Client: Which surface of the target does this antibody Fv cover?

Consultant: It lies across a strand, the following loop and a helix of a PH domain-containing protein from Nitrospirota. The structures and binding effects discussed here are computed, not measured.

Client: These are the sequences, numbered sequentially along each chain.

Target: MHYVRIGKKALNLDSIAYCEVQAWQDELTVKVYFTGSANNTPLVFGEAEAKDLWKYLEYIAEKPV

Starting design: VH: QVQLVQSGAEVKKPGSSVKVSCKASGGLFSYAFISWVRQAPGQGLEWMGWIYALNGRTNYAQKFQGRVIITADESSNTAYMELNSLKSEDTAVYYCAKLIIFLDIKKGGIIGIVLDIWGQGTMVTVSS VL: DIVLTQTPLSLPVSLGDQASISCRSSQSVVYSKNNTFLHWYLQKPGQSPKLLIYKVSNRASGVPDRFSGSGSGTDFTLKISRVEAEDLGVYFCSQSVHGSPVTFGAGTKLELK

The predicted pose of the binder on its target:
Amino acid sequence: MHYVRIGKKALNLDSIAYCEVQAWQDELTVKVYFTGSANNTPLVFGEAEAKDLWKYLEYIAEKPV
Amino acid sequence: QVQLVQSGAEVKKPGSSVKVSCKASGGLFSYAFISWVRQAPGQGLEWMGWIYALNGRTNYAQKFQGRVIITADESSNTAYMELNSLKSEDTAVYYCAKLIIFLDIKKGGIIGIVLDIWGQGTMVTVSS
Amino acid sequence: DIVLTQTPLSLPVSLGDQASISCRSSQSVVYSKNNTFLHWYLQKPGQSPKLLIYKVSNRASGVPDRFSGSGSGTDFTLKISRVEAEDLGVYFCSQSVHGSPVTFGAGTKLELK
Repeated sequence: MHYVRIGKKALNLDSIAYCEVQAWQDELTVKVYFTGSANNTPLVFGEAEAKDLWKYLEYIAEKPV
Repeated sequence: QVQLVQSGAEVKKPGSSVKVSCKASGGLFSYAFISWVRQAPGQGLEWMGWIYALNGRTNYAQKFQGRVIITADESSNTAYMELNSLKSEDTAVYYCAKLIIFLDIKKGGIIGIVLDIWGQGTMVTVSS
Repeated sequence: DIVLTQTPLSLPVSLGDQASISCRSSQSVVYSKNNTFLHWYLQKPGQSPKLLIYKVSNRASGVPDRFSGSGSGTDFTLKISRVEAEDLGVYFCSQSVHGSPVTFGAGTKLELK
């Protein structure tokens, strides 16, 4: 299990299905969608938490398409 | 509100190059993905490529590979699109757009993109 | 490249009409459940394109609920329940599955009769 601490939350990286990412003004927003979510409702990170999470995820966006 | 403000209209001769700028006003640029799309008069939309501003990584449409150079200057919050060896069929309005990106965490990689906020467009006319 | 075929290319309407625009892709634009990368943009006269609908059915911020998107696999539809004057312009479908290449339909011009 790959857990990371983002703010007050422990986030299981193995439970993440996909992310929606955008930069908006001076804010980075990361919406995290979990495997098996019944309502497909994301966990939304902004500000410092989004930047911390992005450090773990950014290399994925750098991969060839 | 983030706005993308593009440089003014340009008239170019065949065989020359054009460099269009796209500045993010009041916004964070470092984490932005910026795409370029063009539209010839009376025609549809044609995707040219995108850049990740932080590290300069690009992805180009095959049609433009070798002729297009997309760059970003993080310090000025500006992306650029340079198109070389211009021909009359390159006459078009050129748009930049900020992306929303979607990532598959387990398999890795970008699985989709959306052109969220568009610049106002830059008319480039190529004529002899 | 995935080719998107829009029908009709021109759609004359009266204000208050229901309008329906079709987009058919040459290949699947489905990545996974909840990740079908088919989008709609509206270009009003003299303006840049604007995001209307992304991932089939998600309305962009500020887009009124008279706009709805549907479809699956290769067949997609944009509907406008009651056309208003500000809805006139050219509607483009687009696909972005795998992030590259991005392709667009030829556009559907929504115009008054």

What does heavy-chain I100→K/F102→N do?

Consultant: In CDR-H3, I100 rests on target E20 and Q22, and F102 on Y18 and E20. Predicted binding is reduced. Lysine keeps only Q22 and asparagine hardly reaches the strand, suggesting that this face prefers hydrophobic cover.

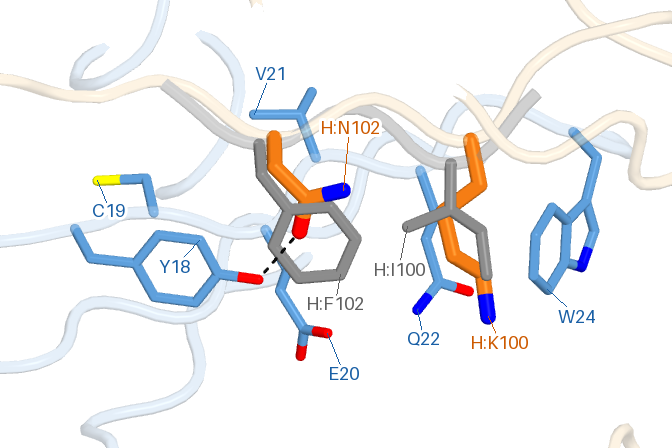
Heavy-chain I100→K/F102→N near target Y18, E20 and Q22, with old side chains gray, new ones orange and target residues blue. These views use one predicted model apiece and draw its polar contacts as dashes; the discussion ignores those that don't recur across predictions.

Client: And heavy-chain G26→L/I110→T?

Consultant: G26 grazes target Q25, while I110 lies against A61. The variant scores about level with the parent. L26 makes little contact, and T110 hydrogen-bonds to the backbone of A61, K63 and V65, perhaps offsetting its lost packing.

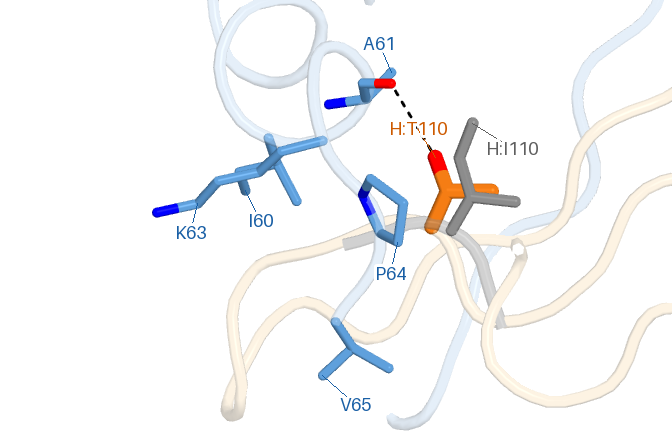
Heavy-chain I110→T beside target A61, K63 and V65.

Client: How about heavy-chain Y31→H/N59→L?

Consultant: Y31, in CDR-H1, contacts target L28, K51 and W54; N59 skims V65. The modelled interface deteriorates. L59 reaches P64, but histidine retains only target L28. Its smaller ring may cover the helix poorly, though either substitution could be responsible.

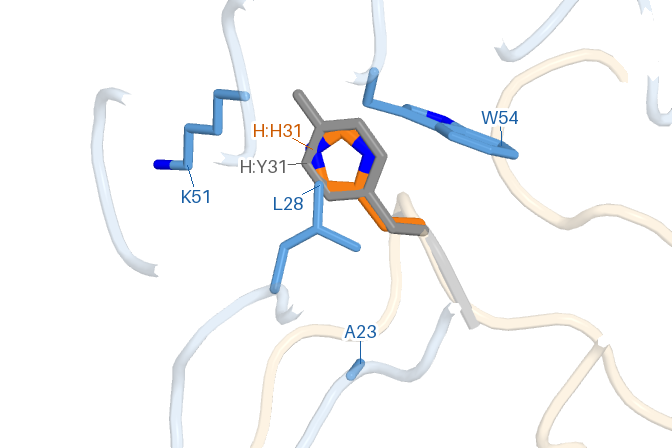
Heavy-chain Y31→H with target L28, K51 and W54.

Client: What happens with light-chain K55→F?

Consultant: This CDR-L2 lysine only brushes target Y18. The variant is predicted to bind worse. Phenylalanine packs against Y18, but light-chain N34 leaves target N40 and heavy-chain K98 loses its hydrogen bond to Q22. The ring may disturb the surrounding fit.

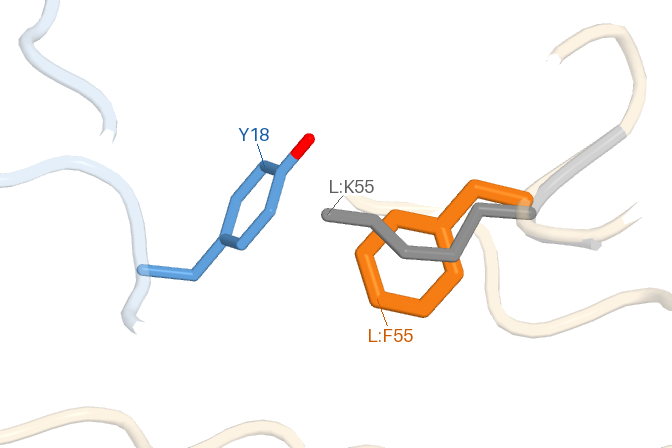
Light-chain K55→F beside target Y18, with the old binder overlaid on the new pose.

Client: And heavy-chain L28→P with light-chain N34→Y?

Consultant: The leucine sits on target D26 and E27 and bonds to Q25 through its backbone; N34 touches N40. Predicted binding is essentially unchanged. Proline, lacking an amide hydrogen, keeps only D26, while tyrosine adds Y18. Loss and gain may cancel.

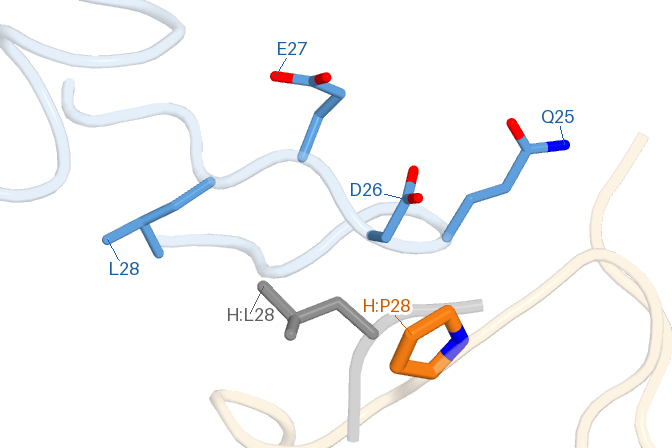
Heavy-chain L28→P against target Q25, D26 and E27.

Client: What about heavy-chain G27→A/I105→V?

Consultant: G27 has slight contact with target Q25 and D26, and I105 nestles among I16, C19, L57 and I60. The pair is expected to enhance affinity and becomes the parent. A27 forms backbone hydrogen bonds with Q25 and D26. V105 exchanges C19 for Y18 and pairs with the A17 backbone. Both loops may sit more snugly, but their contributions cannot be separated.

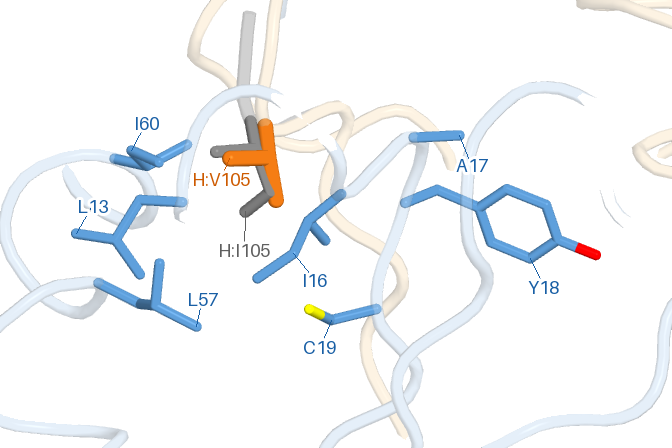
Heavy-chain I105→V among target I16, A17, L57 and I60.

Client: How does heavy-chain G109→D fare?

Consultant: The glycine lies loosely by target I60, K63, P64 and V65. Predicted binding holds steady, so the parent stays. Aspartate forms a salt bridge with K63, possibly offset by heavy-chain L103 leaving A61 and V105 leaving I60.

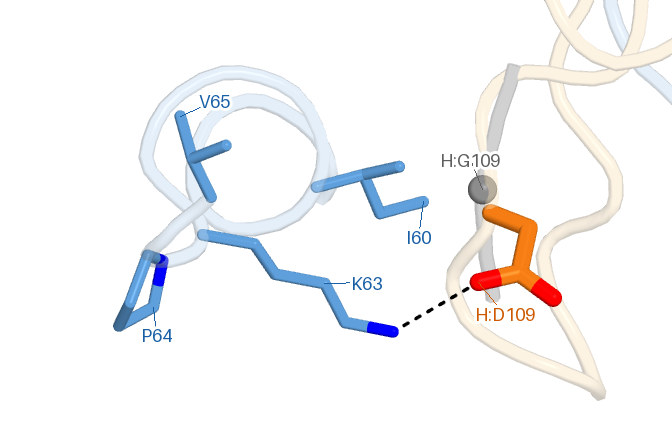
Heavy-chain G109→D near target K63.

Client: And heavy-chain L28→D?

Consultant: The parent's leucine covers target D26 and E27. This substitution is expected to reduce affinity. Aspartate gains a salt bridge to K51 but gives up that packing, and nearby acidic residues probably repel it.

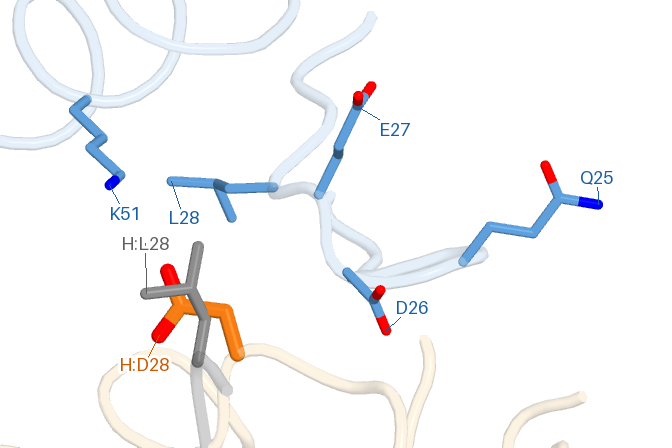
Heavy-chain L28→D with target D26, E27 and K51.

Client: What about heavy-chain L28→Q?

Consultant: It replaces the same leucine over target D26 and E27, and scores below the parent. Glutamine keeps D26 and bonds to the Q25 backbone, but loses E27. Since it is neutral, charge alone seems insufficient as an explanation; nonpolar character probably matters here.

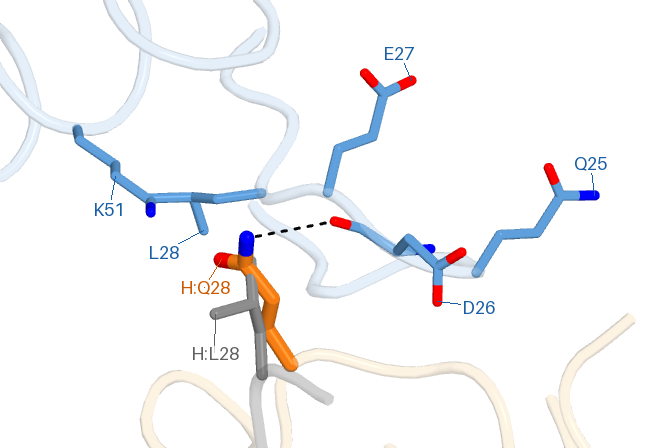
Heavy-chain L28→Q beside target Q25, D26 and E27.

Client: And heavy-chain Y31→F?

Consultant: The tyrosine lies against target L28, K51 and W54. Predicted binding falls. Phenylalanine keeps those partners, so packing does not explain it. The hydroxyl may help position the binder, since hydrogen bonds from heavy-chain A27 to D26 and R57 to the E62 backbone disappear.

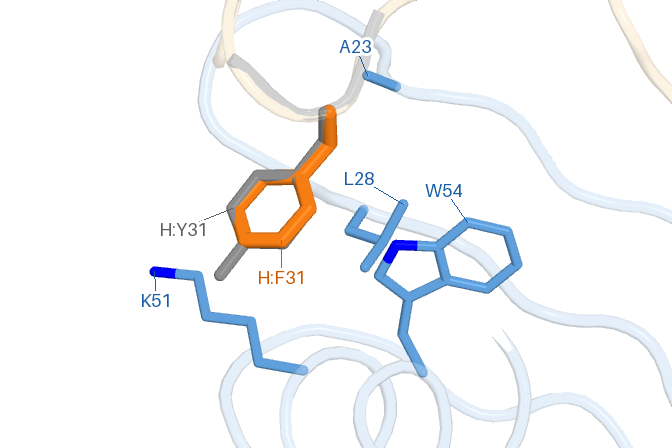
Heavy-chain Y31→F against target L28, K51 and W54.

Client: What does heavy-chain G108→E do?

Consultant: This CDR-H3 glycine makes glancing contact with target I60, K63 and V65. The modelled interface improves, and the substitution is carried forward. Glutamate hydrogen-bonds to Y59 and packs against Y59 and I60, apparently reaching helix surface that glycine leaves uncovered.

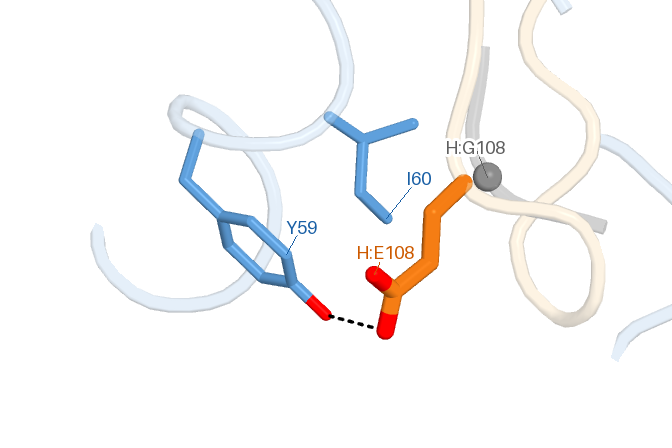
Heavy-chain G108→E with target Y59 and I60.

Client: How about heavy-chain I100→M with light-chain S100→T?

Consultant: The isoleucine covers target E20 and Q22, and the serine now just grazes P64. The variant scores far below the parent. Methionine keeps both partners and threonine packs against P64, but heavy-chain K98 loses its Q22 bond and F102 leaves Y18. Branched isoleucine may brace this region better, though the contacts hardly explain so large a drop.

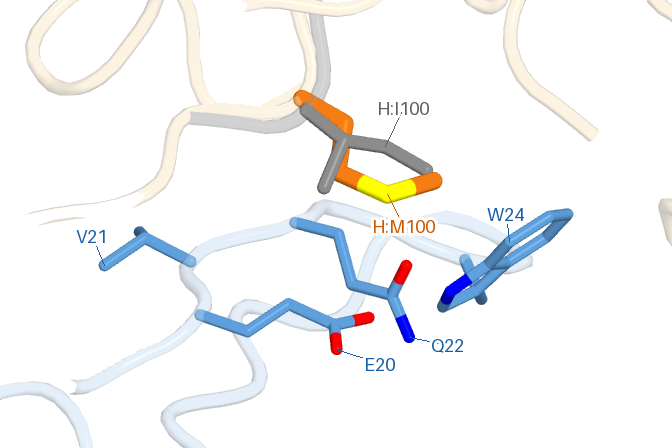
Heavy-chain I100→M over target E20 and Q22.

Client: And heavy-chain Y31→W with light-chain N35→D?

Consultant: Y31 meets target L28, K51 and W54, while N35 touches Y18. Predicted binding is sharply reduced. Tryptophan loses W54, perhaps through its bulk. Aspartate keeps Y18 but adds charge near a strand carrying E20. Either could contribute.

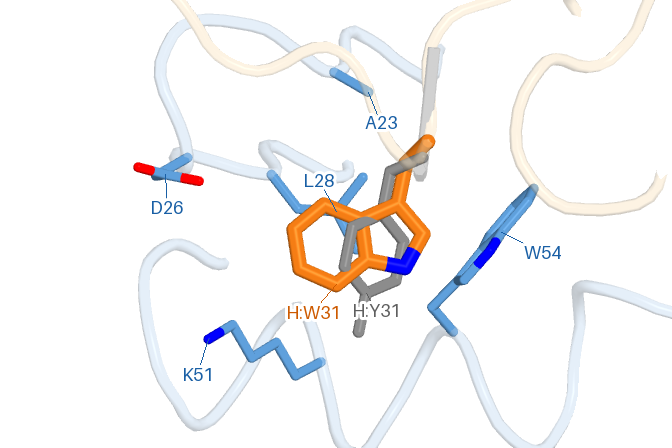
Heavy-chain Y31→W near target L28, K51 and W54.

Client: What about heavy-chain L54→F/D116→E?

Consultant: Both old residues are peripheral, L54 near target E58 and D116 near Q22. The pair is predicted to bind worse. F54 packs against E58, E116 remains marginal, and heavy-chain K98 switches from Q22 to the A23 backbone. That shift may matter, but the cause is unclear.

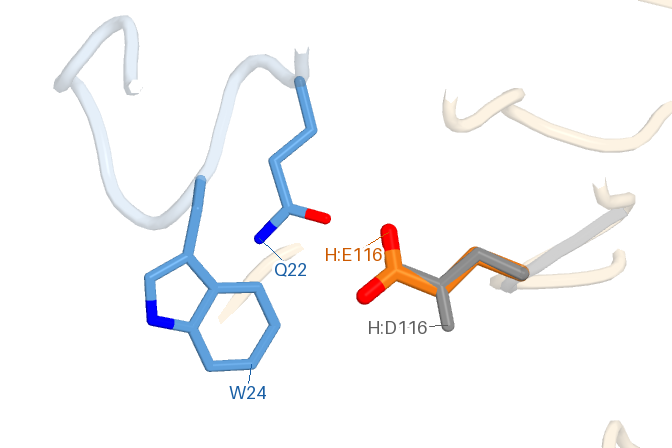
Heavy-chain D116→E near target Q22 and W24.

Client: And heavy-chain N55→H/D104→G?

Consultant: In this parent, N55 has no stable target contact, and D104 skims A17, I60 and V65. The variant scores above the parent and replaces it. Histidine packs against E62 and hydrogen-bonds to it, while glycine makes little contact. Better helix coverage or a more relaxed CDR-H3 could account for the gain.

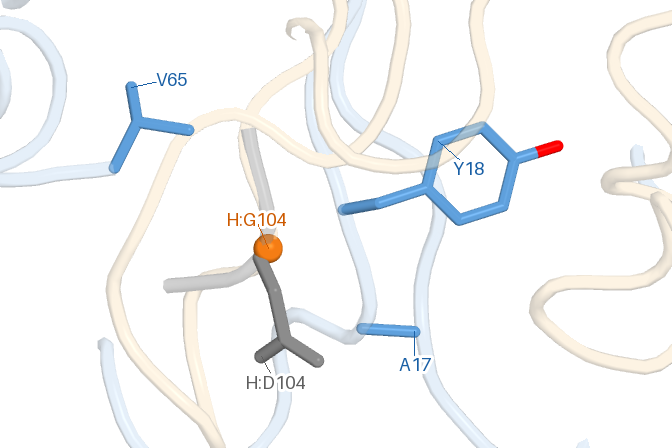
Heavy-chain D104→G near target A17, Y18 and V65.

Client: Which design comes out best overall?

Consultant: The one carrying heavy-chain G27→A/N55→H/D104→G/I105→V/G108→E. It is predicted to bind far better than the start, with a confidently modelled interface in which E108 also forms a salt bridge with target K63.

Final design: VH: QVQLVQSGAEVKKPGSSVKVSCKASGALFSYAFISWVRQAPGQGLEWMGWIYALHGRTNYAQKFQGRVIITADESSNTAYMELNSLKSEDTAVYYCAKLIIFLGVKKEGIIGIVLDIWGQGTMVTVSS VL: DIVLTQTPLSLPVSLGDQASISCRSSQSVVYSKNNTFLHWYLQKPGQSPKLLIYKVSNRASGVPDRFSGSGSGTDFTLKISRVEAEDLGVYFCSQSVHGSPVTFGAGTKLELK

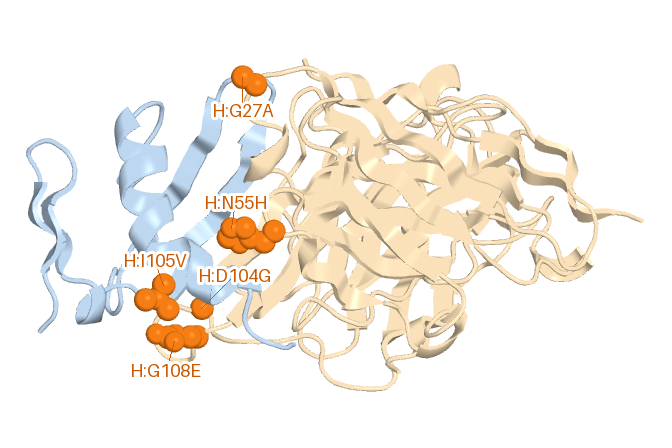
The final complex, with the target pale blue, the binder pale orange and side chains that differ from the start as orange spheres.

Client: So what does this target want from a binder?

Consultant: The predictions favor a CDR-H3 whose backbone pairs with the target strand, through heavy-chain I101, L103 and V105 to V21, C19 and A17. Hydrophobic heavy-chain I100 and F102 cover Y18, E20 and Q22, while L103 and V105 meet the helix at I60.

Along that helix, they favor heavy-chain tyrosine at 31 against W54 and glutamate at 108 by Y59 and K63, with Y52 bonding to W54 and E58. Histidine at 55 facing E62, glycine at 104, alanine at 27 and valine at 105 are supported only in pairs. Heavy-chain 28 appears to need a nonpolar side chain over the acidic loop.

They argue against aspartate or glutamine at heavy-chain 28, other rings at 31, phenylalanine at light-chain 55 and, less certainly, replacing heavy-chain I100 or F102. A new salt bridge is not enough to improve predicted binding when existing packing is lost with it.